# A minibinder on the surface of papillomavirus E6

The surface we are looking at belongs to protein E6 from Papillomaviridae. It combines a cysteine-rich loop, a helix bearing both hydrophobic and charged side chains, and a neighbouring patch of strands and loops. A 92-residue minibinder covers it with its third, fourth and fifth helices and its tail.

Here is the target: MADDRPKTLEQYCAYFNTSFFDLHIPCIFCRCVFTSQDLASFTLKTLNLVFRDPDYYACCANCCCLSARFEFEKHCKCAVRALNIEAVSGKHLHELSVRCHNCLHLLDIAEKYDKVCRDEFFYFVRNQWRALCRNCMPK

And here is the starting binder: MNEAEQLLERMKKQGELFQRFLSAVQGEVEEVIEKFKGLSPRDQKLEVLFFLFRKARSFGDPEMAFAVHRFAMEEFEKEGISLDDVFNGNSN

The predicted pose of the binder on its target:
């Protein structure tokens, strides 16, 4: 039997019939209640709520960045040249999910192709592919 | 010594940077420990970790903040709390 609990903020709002802007969901790391910017950031990054009966948790924008840095430093398993990523991953580039290793934002197709054009790397961190998004790239 | 106190001792053993941080927040940490003394040892320790994580973020010393955050993230992982949870939606 499938778990009926909401997985995303959008599903949470629909399930509990509440407004997105009235949410008081704490961060799993700092336990601070989210700002509207944090709620938007969490939604845009397509992240999932964590249920710890009876409460739900998310990850605020600042803790996403801090945690992503930790994950990269602690759990990076390998680096793969972008030219080889489709062969290594078994997925076409447009189907490959890649998150920023600095802020966790999902890379769009242009960002992923930019790594190929620049002969840069994708990093396999824990169980996900990472690279820098355009906003986190050096000036 | 309870789990929260053991956590603080492990943190002090990391070096002078952590000793300086803990000295600066000593009274507040003691207040957190007392406030949550009715919780399980694990949950009391987690409340201390949440506090340390927040407090380090407010310091004007990025090196200290990073070091404390790294320590706290390692302790969170020991308790099954990690960024992986928000990718998979895992419950605990």
């Amino acid at each position: 039997m499938a778990d009926d609990r909401p997985k995303t903020l959008e599903q949470y709002c629909a399930y509990f019939n509440t407004s997105f802007f009235d949410l008081h969901i704490p961060c799993i790391f700092c336990r601070c209640v989210f700002t509207s910017q944090d709620l938007a950031s969490f939604t845009l990054k397509t992240l999932n709520l964590v249920f710890r009966d009876p409460d739900y948790y998310a990850c605020c924008a600042n803790c996403c960045c801090l945690s992503a840095r930790f994950e990269f430093e602690k759990h990076c398993k390998c680096a793969v040249r972008a030219l080889n990523i489709e062969a290594v991953s078994g997925k076409h580039l447009h189907e490959l999910s890649v998150r920023c290793h600095n802020c966790l934002h999902l890379l769009d197709i242009a960002e992923k192709y930019d790594k190929v054009c620049r002969d840069e790397f994708f990093y396999f961190v824990r169980n996900q592919w990472r690279a820098l998004c355009r906003n986190c790239m050096p000036k | 010594m309870n789990e929260a106190e053991q956590l603080l001792e492990r943190m002090k053993k990391q070096g002078e940077l952590f000793q300086r941080f803990l000295s600066a927040v000593q009274g507040e940490v003691e207040e957190v420990i007392e406030k949550f003394k009715g919780l399980s040892p694990r949950d009391q320790k987690l409340e201390v970790l949440f506090f340390l994580f927040r407090k380090a973020r407010s310091f004007g010393d990025p090196e200290m903040a990073f070091a404390v955050h790294r320590f706290a993230m390692e302790e969170f992982e020991k308790e099954g709390i990690s960024l992986d949870d928000v990718f998979n939606g895992n419950s605990n």

All the structures and binding effects we discuss are computed predictions, not measurements. Each trial makes one or more mutations in the binder and is compared with the running best, which at first is the starting design.

## Helix 4 and its flanks

Trial 1 combines p.Ser82Asp, in the loop before helix 5, with p.Leu83Pro and p.Asp85Glu within that helix. Predicted binding is weaker. Proline gives up leucine's packing against target Ser67 and Leu104, though it reaches Phe29. The new aspartate pairs with target Arg126 but sits near the negative Glu71, while position 85 keeps its contacts. Losing the leucine is a plausible cause, but it is not isolated.

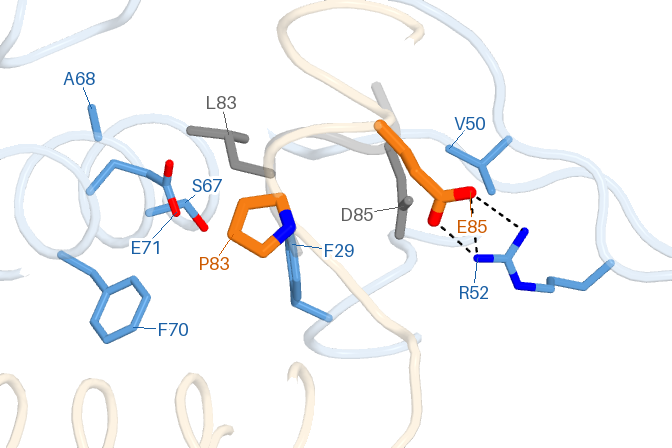
Mutations p.Leu83Pro and p.Asp85Glu by target Phe29, Arg52 and Ser67, with old side chains gray, new ones orange and target residues blue. Dashes in these pictures mark polar contacts in a single prediction; the text counts only contacts that most of the models share.

Trial 2 makes p.Glu47Asp in helix 3, p.Glu77Arg in helix 4 and p.Asp84Asn in helix 5, for a large predicted loss. Binder Glu77 lies against target Phe70 and His75, hydrogen-bonds to that histidine and forms a salt bridge with target Arg126. Arginine keeps none of this, perhaps because the positive charges repel. The shorter Asp47 also loses the binder's salt bridge to target Arg31.

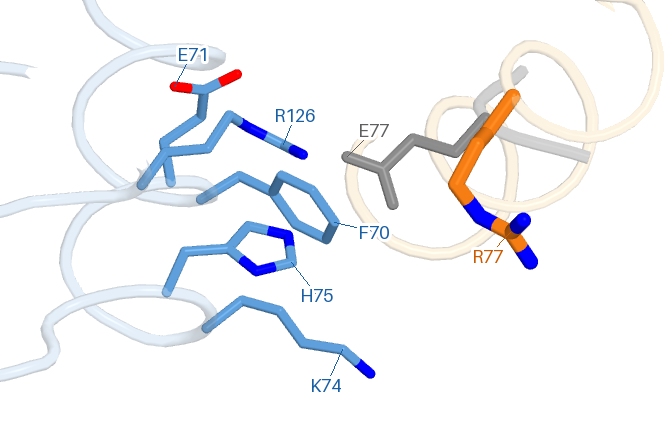
Mutation p.Glu77Arg beside target Phe70, His75 and Arg126.

Trial 3, with p.Arg57Ile in helix 3, p.Glu77Asp and p.Ser82Phe, is predicted to bind worse. Aspartate preserves glutamate's hydrogen bond and salt bridge but no longer rests against target His75, so length may matter here. The isoleucine only grazes target Cys30, where arginine makes steady contact, and the phenylalanine settles against target Arg126.

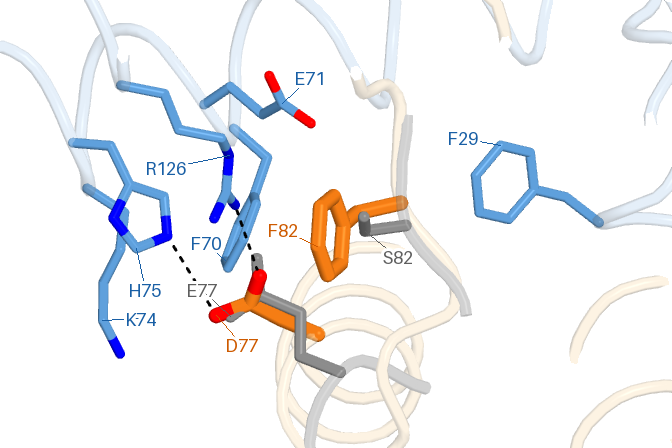
Mutations p.Glu77Asp and p.Ser82Phe near target Phe70, His75 and Arg126.

Trial 4 brings p.Phe53Trp in helix 3, p.Phe66Asp in helix 4 and p.Ile81Tyr in the following loop. Predicted binding is about the same. Tryptophan covers the same target residues as phenylalanine: Phe29, Cys30, Cys63 and Leu66. Position 66 lets go of target Arg69 and Glu73, and position 81 shifts from target Phe29 to Ile28. These changes may be cheap, or they may cancel.

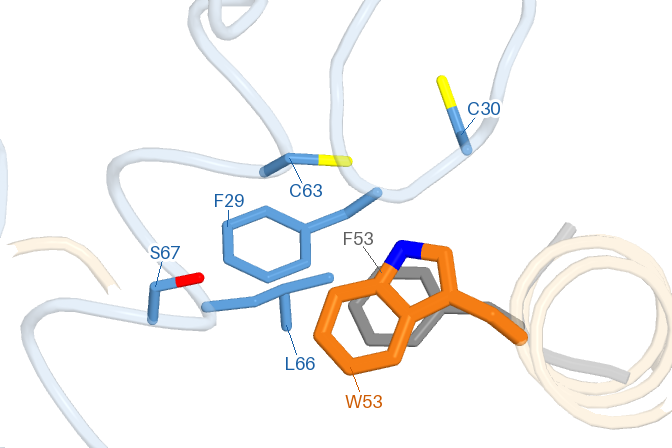
Mutation p.Phe53Trp with target Phe29, Cys30, Cys63 and Leu66.

Trial 5 puts p.Met73Pro in helix 4, p.Leu83Val in helix 5 and p.Gly89Gln in the tail. Predicted binding is far weaker. The binder cannot be placed reliably, so we have no new contacts to read. Its original Met73 lies against target Phe29, Ser67 and Phe70. Proline lacks both that reach and the backbone hydrogen a helix needs, which makes it a suspect, alongside the shortened side chain at 83.

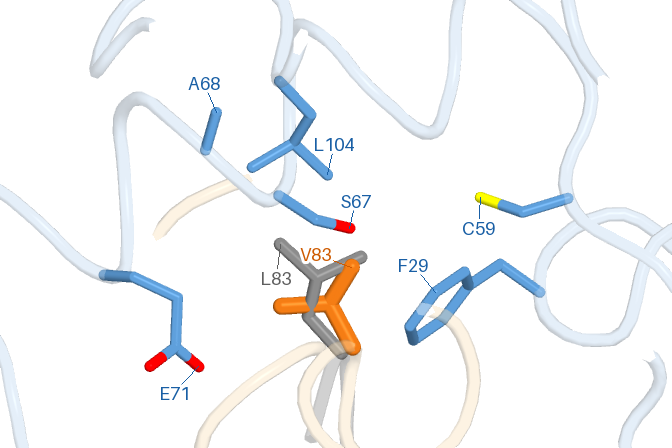
Mutation p.Leu83Val with target Ser67, Glu71 and Leu104.

## Helix 3 and the target's cysteine loop

Trial 6 joins p.Phe50Ile and p.Arg54Met, both in helix 3, with p.Phe66Asp, and predicted binding hardly moves. Isoleucine keeps target Arg31 and trades Phe29 for Cys30. Methionine still lies along target Cys30 and Cys32, though without arginine's hydrogen bond to the backbone. Nonpolar cover may be enough for this part of the loop.

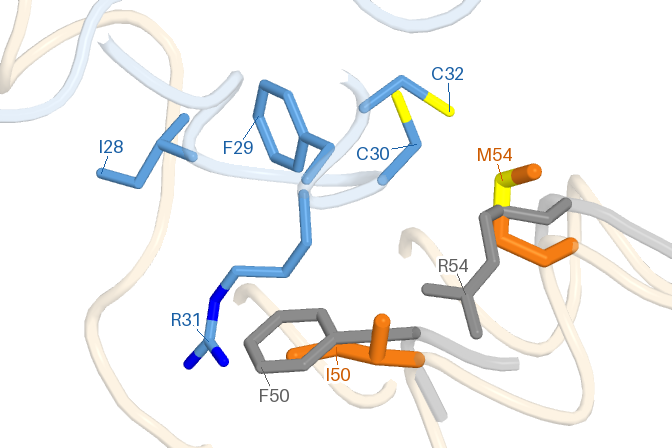
Mutations p.Phe50Ile and p.Arg54Met by target Phe29, Cys30, Arg31 and Cys32.

Trial 7 carries p.Glu47His, p.Glu77Ser and the tail mutation p.Asn90His, and is a poorer predicted binder. The salt bridges to target Arg31 and Arg126 both disappear, and serine seems too short to reach target Phe70 or His75. Position 90 only skims the target in either form.

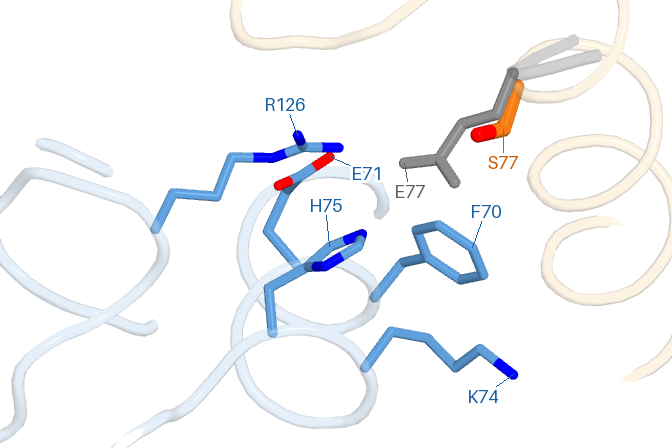
Mutation p.Glu77Ser beside target Phe70, Glu71, His75 and Arg126.

## Helix 5, the tail and the adjoining helices

Trial 8 makes a single mutation in helix 5, p.Phe87Ile. Predicted binding is stronger, and this becomes the running best. Isoleucine drops the contact with target Leu47 but keeps Arg99, Leu104, Gln128 and the backbone hydrogen bond to Asn48. Nearby, binder Asp84 gains a hydrogen bond to target Gln128, and binder Val86 reaches target Phe42 and Cys59. The smaller side chain probably lets the helix seat more closely.

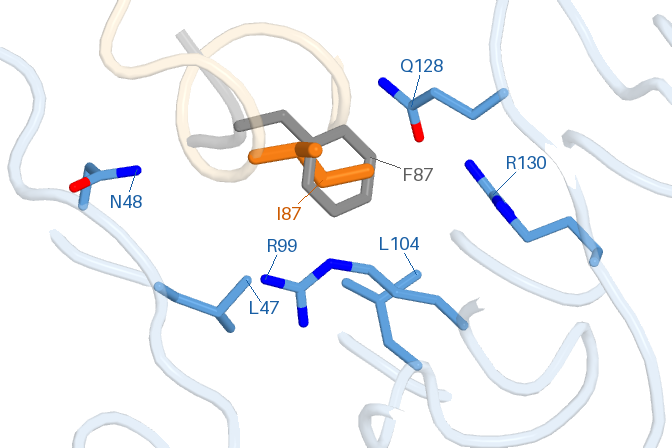
Mutation p.Phe87Ile among target Leu47, Asn48, Arg99, Leu104 and Gln128.

Trial 9 adds p.Phe66Gln, p.Asp84Ser and, at the tail's tip, p.Asn92Val. Predicted binding stays level. Glutamine makes no lasting contact, serine loses the hydrogen bond to target Gln128, and the tail largely releases target Phe51 and Arg52. Those contacts may contribute little, although a new hydrogen bond from binder Ser82 to target Arg126 could compensate.

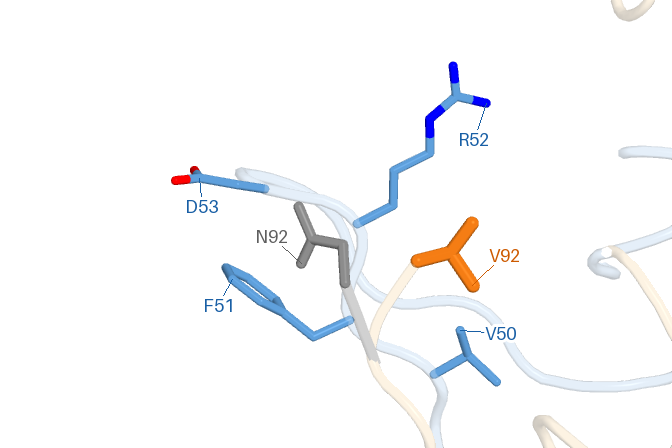
Mutation p.Asn92Val alongside target Phe51 and Arg52.

In trial 10, p.Arg57His, p.Glu77Ser and p.Gly89Asn give a predicted loss. Histidine surrenders arginine's packing against target Cys30 and Asn62, and serine again gives up the network around target Phe70, His75 and Arg126. The asparagine's new contact with target Asn48 apparently cannot make up the difference.

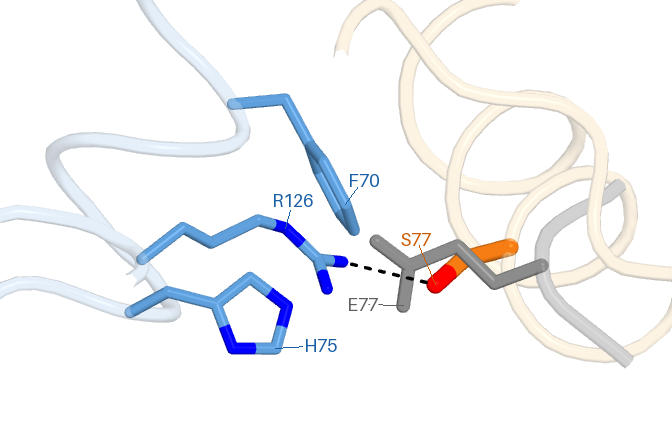
Mutation p.Glu77Ser with target Phe70, His75 and Arg126.

Trial 11 is p.Arg70Lys alone, in helix 4, with essentially no predicted change. Lysine, also long and positive, keeps both the contact with target Phe70 and the salt bridge to Glu73. Its closeness to the target's positive Lys74 carries no evident cost.

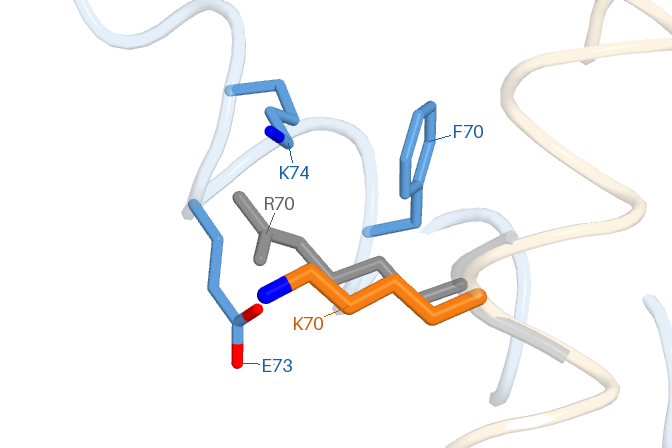
Mutation p.Arg70Lys near target Phe70, Glu73 and Lys74.

Trial 12 combines p.Glu77Trp, p.Asp85Met and the tail mutation p.Ser91Asp. It is predicted to bind better, and all three enter the running best. Tryptophan loses glutamate's polar bonds but spreads across target Phe70, Glu71, His75 and Arg126, removing a like-charge pairing with Glu71. Methionine exchanges the salt bridge to target Arg52 for contact with Ile28, keeping Val50, while binder Asp91 leaves target Phe51. Broader packing may explain the gain, but we cannot credit any one mutation.

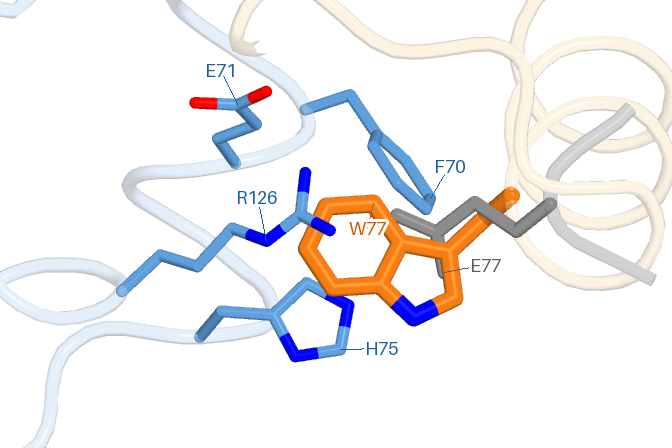
Mutation p.Glu77Trp with target Phe70, Glu71, His75 and Arg126.

Trial 13 makes just p.Ile87Val, and predicted binding is weaker. Valine retains the backbone hydrogen bond to target Asn48 and the contact with Arg99, but, one carbon smaller, it misses Leu104. Taken with trial 8, this suggests a site sensitive to size, where isoleucine fits between too much and too little.

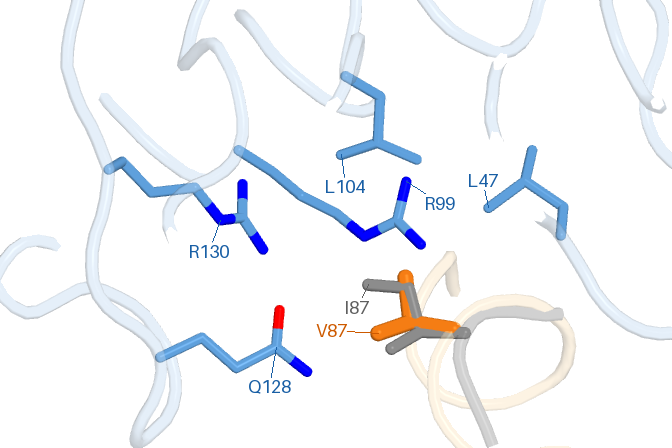
Mutation p.Ile87Val by target Arg99, Leu104 and Gln128.

Trial 14, with p.Glu47Gly, p.Ser82Ala and p.Asn88Met in helix 5, is predicted to bind worse. Alanine lacks the hydroxyl that serine can offer, and the hydrogen bond to target Arg126 goes, although binder Asp84 now pairs with that arginine. Positions 47 and 88 scarcely engage the target before or after. The contacts explain little here; glycine might also loosen helix 3.

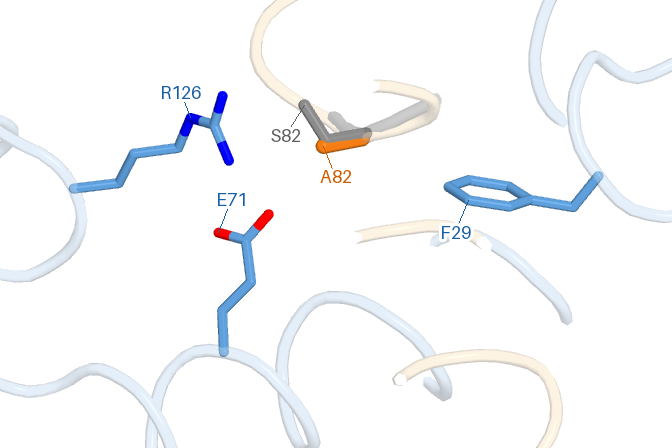
Mutation p.Ser82Ala near target Phe29, Glu71 and Arg126.

## Around the target's helix

Trial 15 introduces p.Phe53Ile, p.Trp77Glu and p.Asp91Ser. The result is a better predicted binder and the new running best. The latter two restore starting residues, and glutamate recovers its bonds to target His75 and Arg126. Isoleucine keeps only target Cys30, leaving Cys63 and Leu66, while binder Phe50 and Arg57 gain contacts with target Cys30 and Asn62, respectively. Helix 3 may sit better, or the restored glutamate may help; the trial cannot separate them.

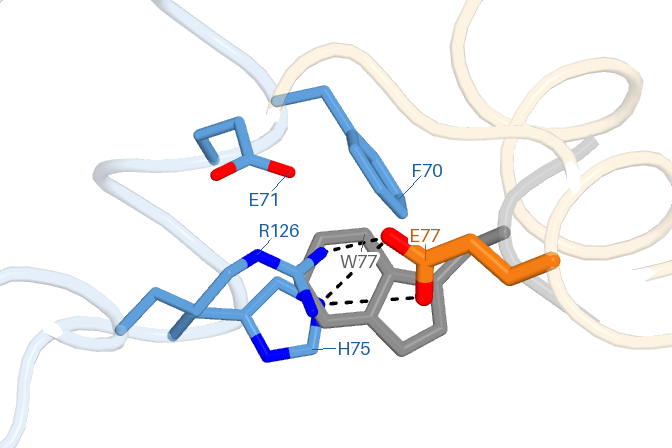
Mutation p.Trp77Glu beside target Phe70, His75 and Arg126.

Trial 16 places p.His69Trp and p.Met73Tyr in helix 4, together with p.Ser82Val, for a predicted loss. Tryptophan adds target Phe29 and moves its hydrogen bond from Ser67 to the backbone of Leu66. Tyrosine adds a hydrogen bond to target Glu71, and valine stays peripheral. Those additions do not explain the loss. The rings may crowd the interface, since binder Glu77 comes off target Phe70.

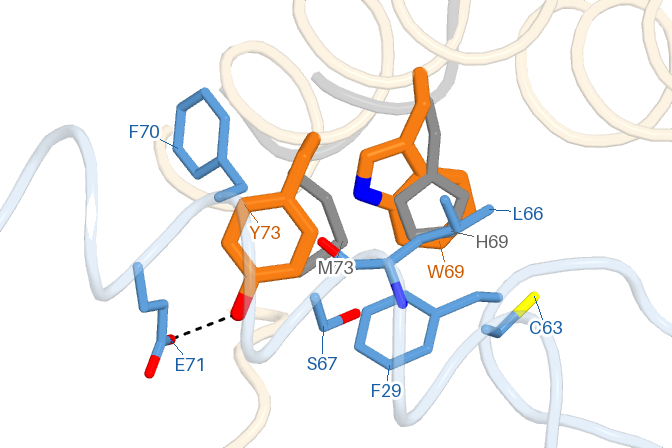
Mutations p.His69Trp and p.Met73Tyr with target Phe29, Leu66, Ser67, Phe70 and Glu71.

Trial 17 brings p.Phe66Tyr with p.Met85Tyr and p.Val86Leu in helix 5, and predicted binding is much the same. Binder Tyr66 adds hydrogen bonds to target Glu73 and the backbone of Phe70. Position 85 keeps target Val50, and leucine extends to target Phe29, Phe42 and Ala58. The contacts do not tell us why this richer interface earns nothing.

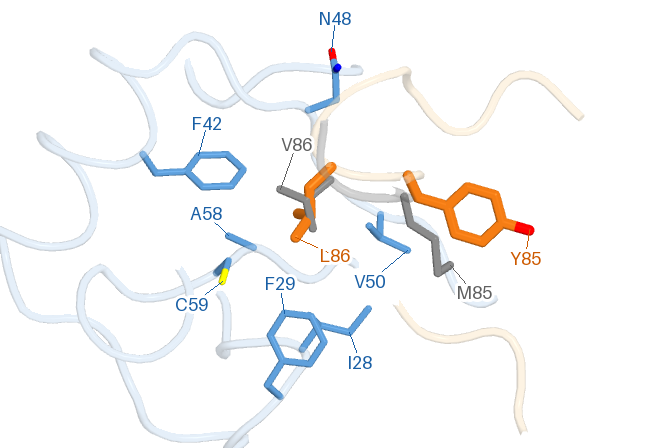
Mutations p.Val86Leu and p.Met85Tyr among target Phe29, Phe42, Val50 and Ala58.

Trial 18 is p.Arg70Ser, which leaves predicted binding about where it is. In this running best, the arginine touches target Phe70 without forming a salt bridge, and serine keeps that contact. Neither length nor positive charge seems necessary here.

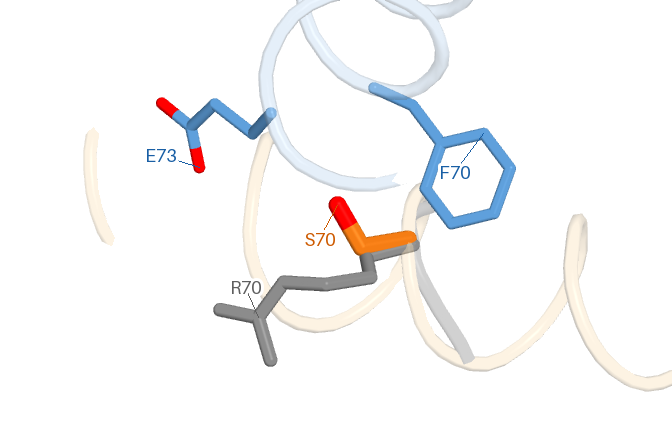
Mutation p.Arg70Ser next to target Phe70 and Glu73.

## The whole interface

The overall best is the design from trial 15, which is predicted to bind far better than the start. It carries p.Phe53Ile, p.Asp85Met and p.Phe87Ile.

Its sequence is: MNEAEQLLERMKKQGELFQRFLSAVQGEVEEVIEKFKGLSPRDQKLEVLFFLIRKARSFGDPEMAFAVHRFAMEEFEKEGISLDMVINGNSN

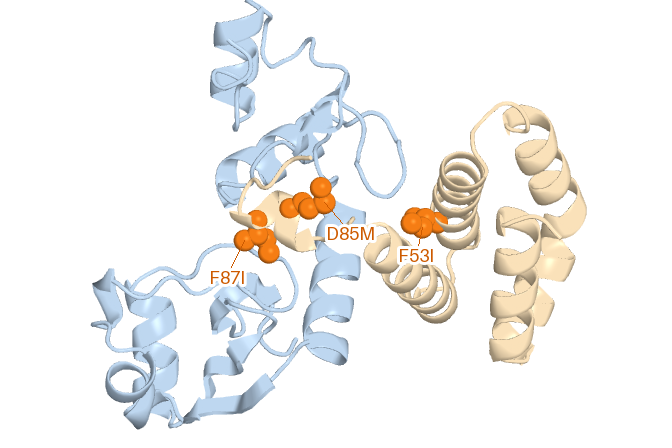
The final complex, with the target pale blue, the binder pale orange and the side chains changed from the start as orange spheres.

So what does E6 want from a binder? Most clearly, the predictions favor a medium-sized hydrophobic side chain at binder position 87, against target Leu104. Single mutations rank isoleucine above both phenylalanine and valine, with the backbone hydrogen-bonded to target Asn48 throughout.

At position 77, they favor a side chain that lies against both target Phe70 and His75. Glutamate does so while pairing with target Arg126, and tryptophan is also accommodated. Designs with serine, aspartate or especially arginine there are poorer predicted binders, although each carries other mutations.

Around these sites, the favored design covers the target's cysteine loop with binder Phe50 and Ile53, its helix with binder Met73 and Leu83, and its Val50 with binder Met85 and Val86. Binder positions 66 and 70 and the tip of the tail appear tolerant.

Finally, the predictions argue against proline at 73 or 83 and against large rings together at 69 and 73. They also suggest keeping binder Glu47, Arg57 and Ser82, since every replacement accompanies a predicted loss. All of these cautions rest on grouped mutations, so they are less certain than the preference for isoleucine at 87.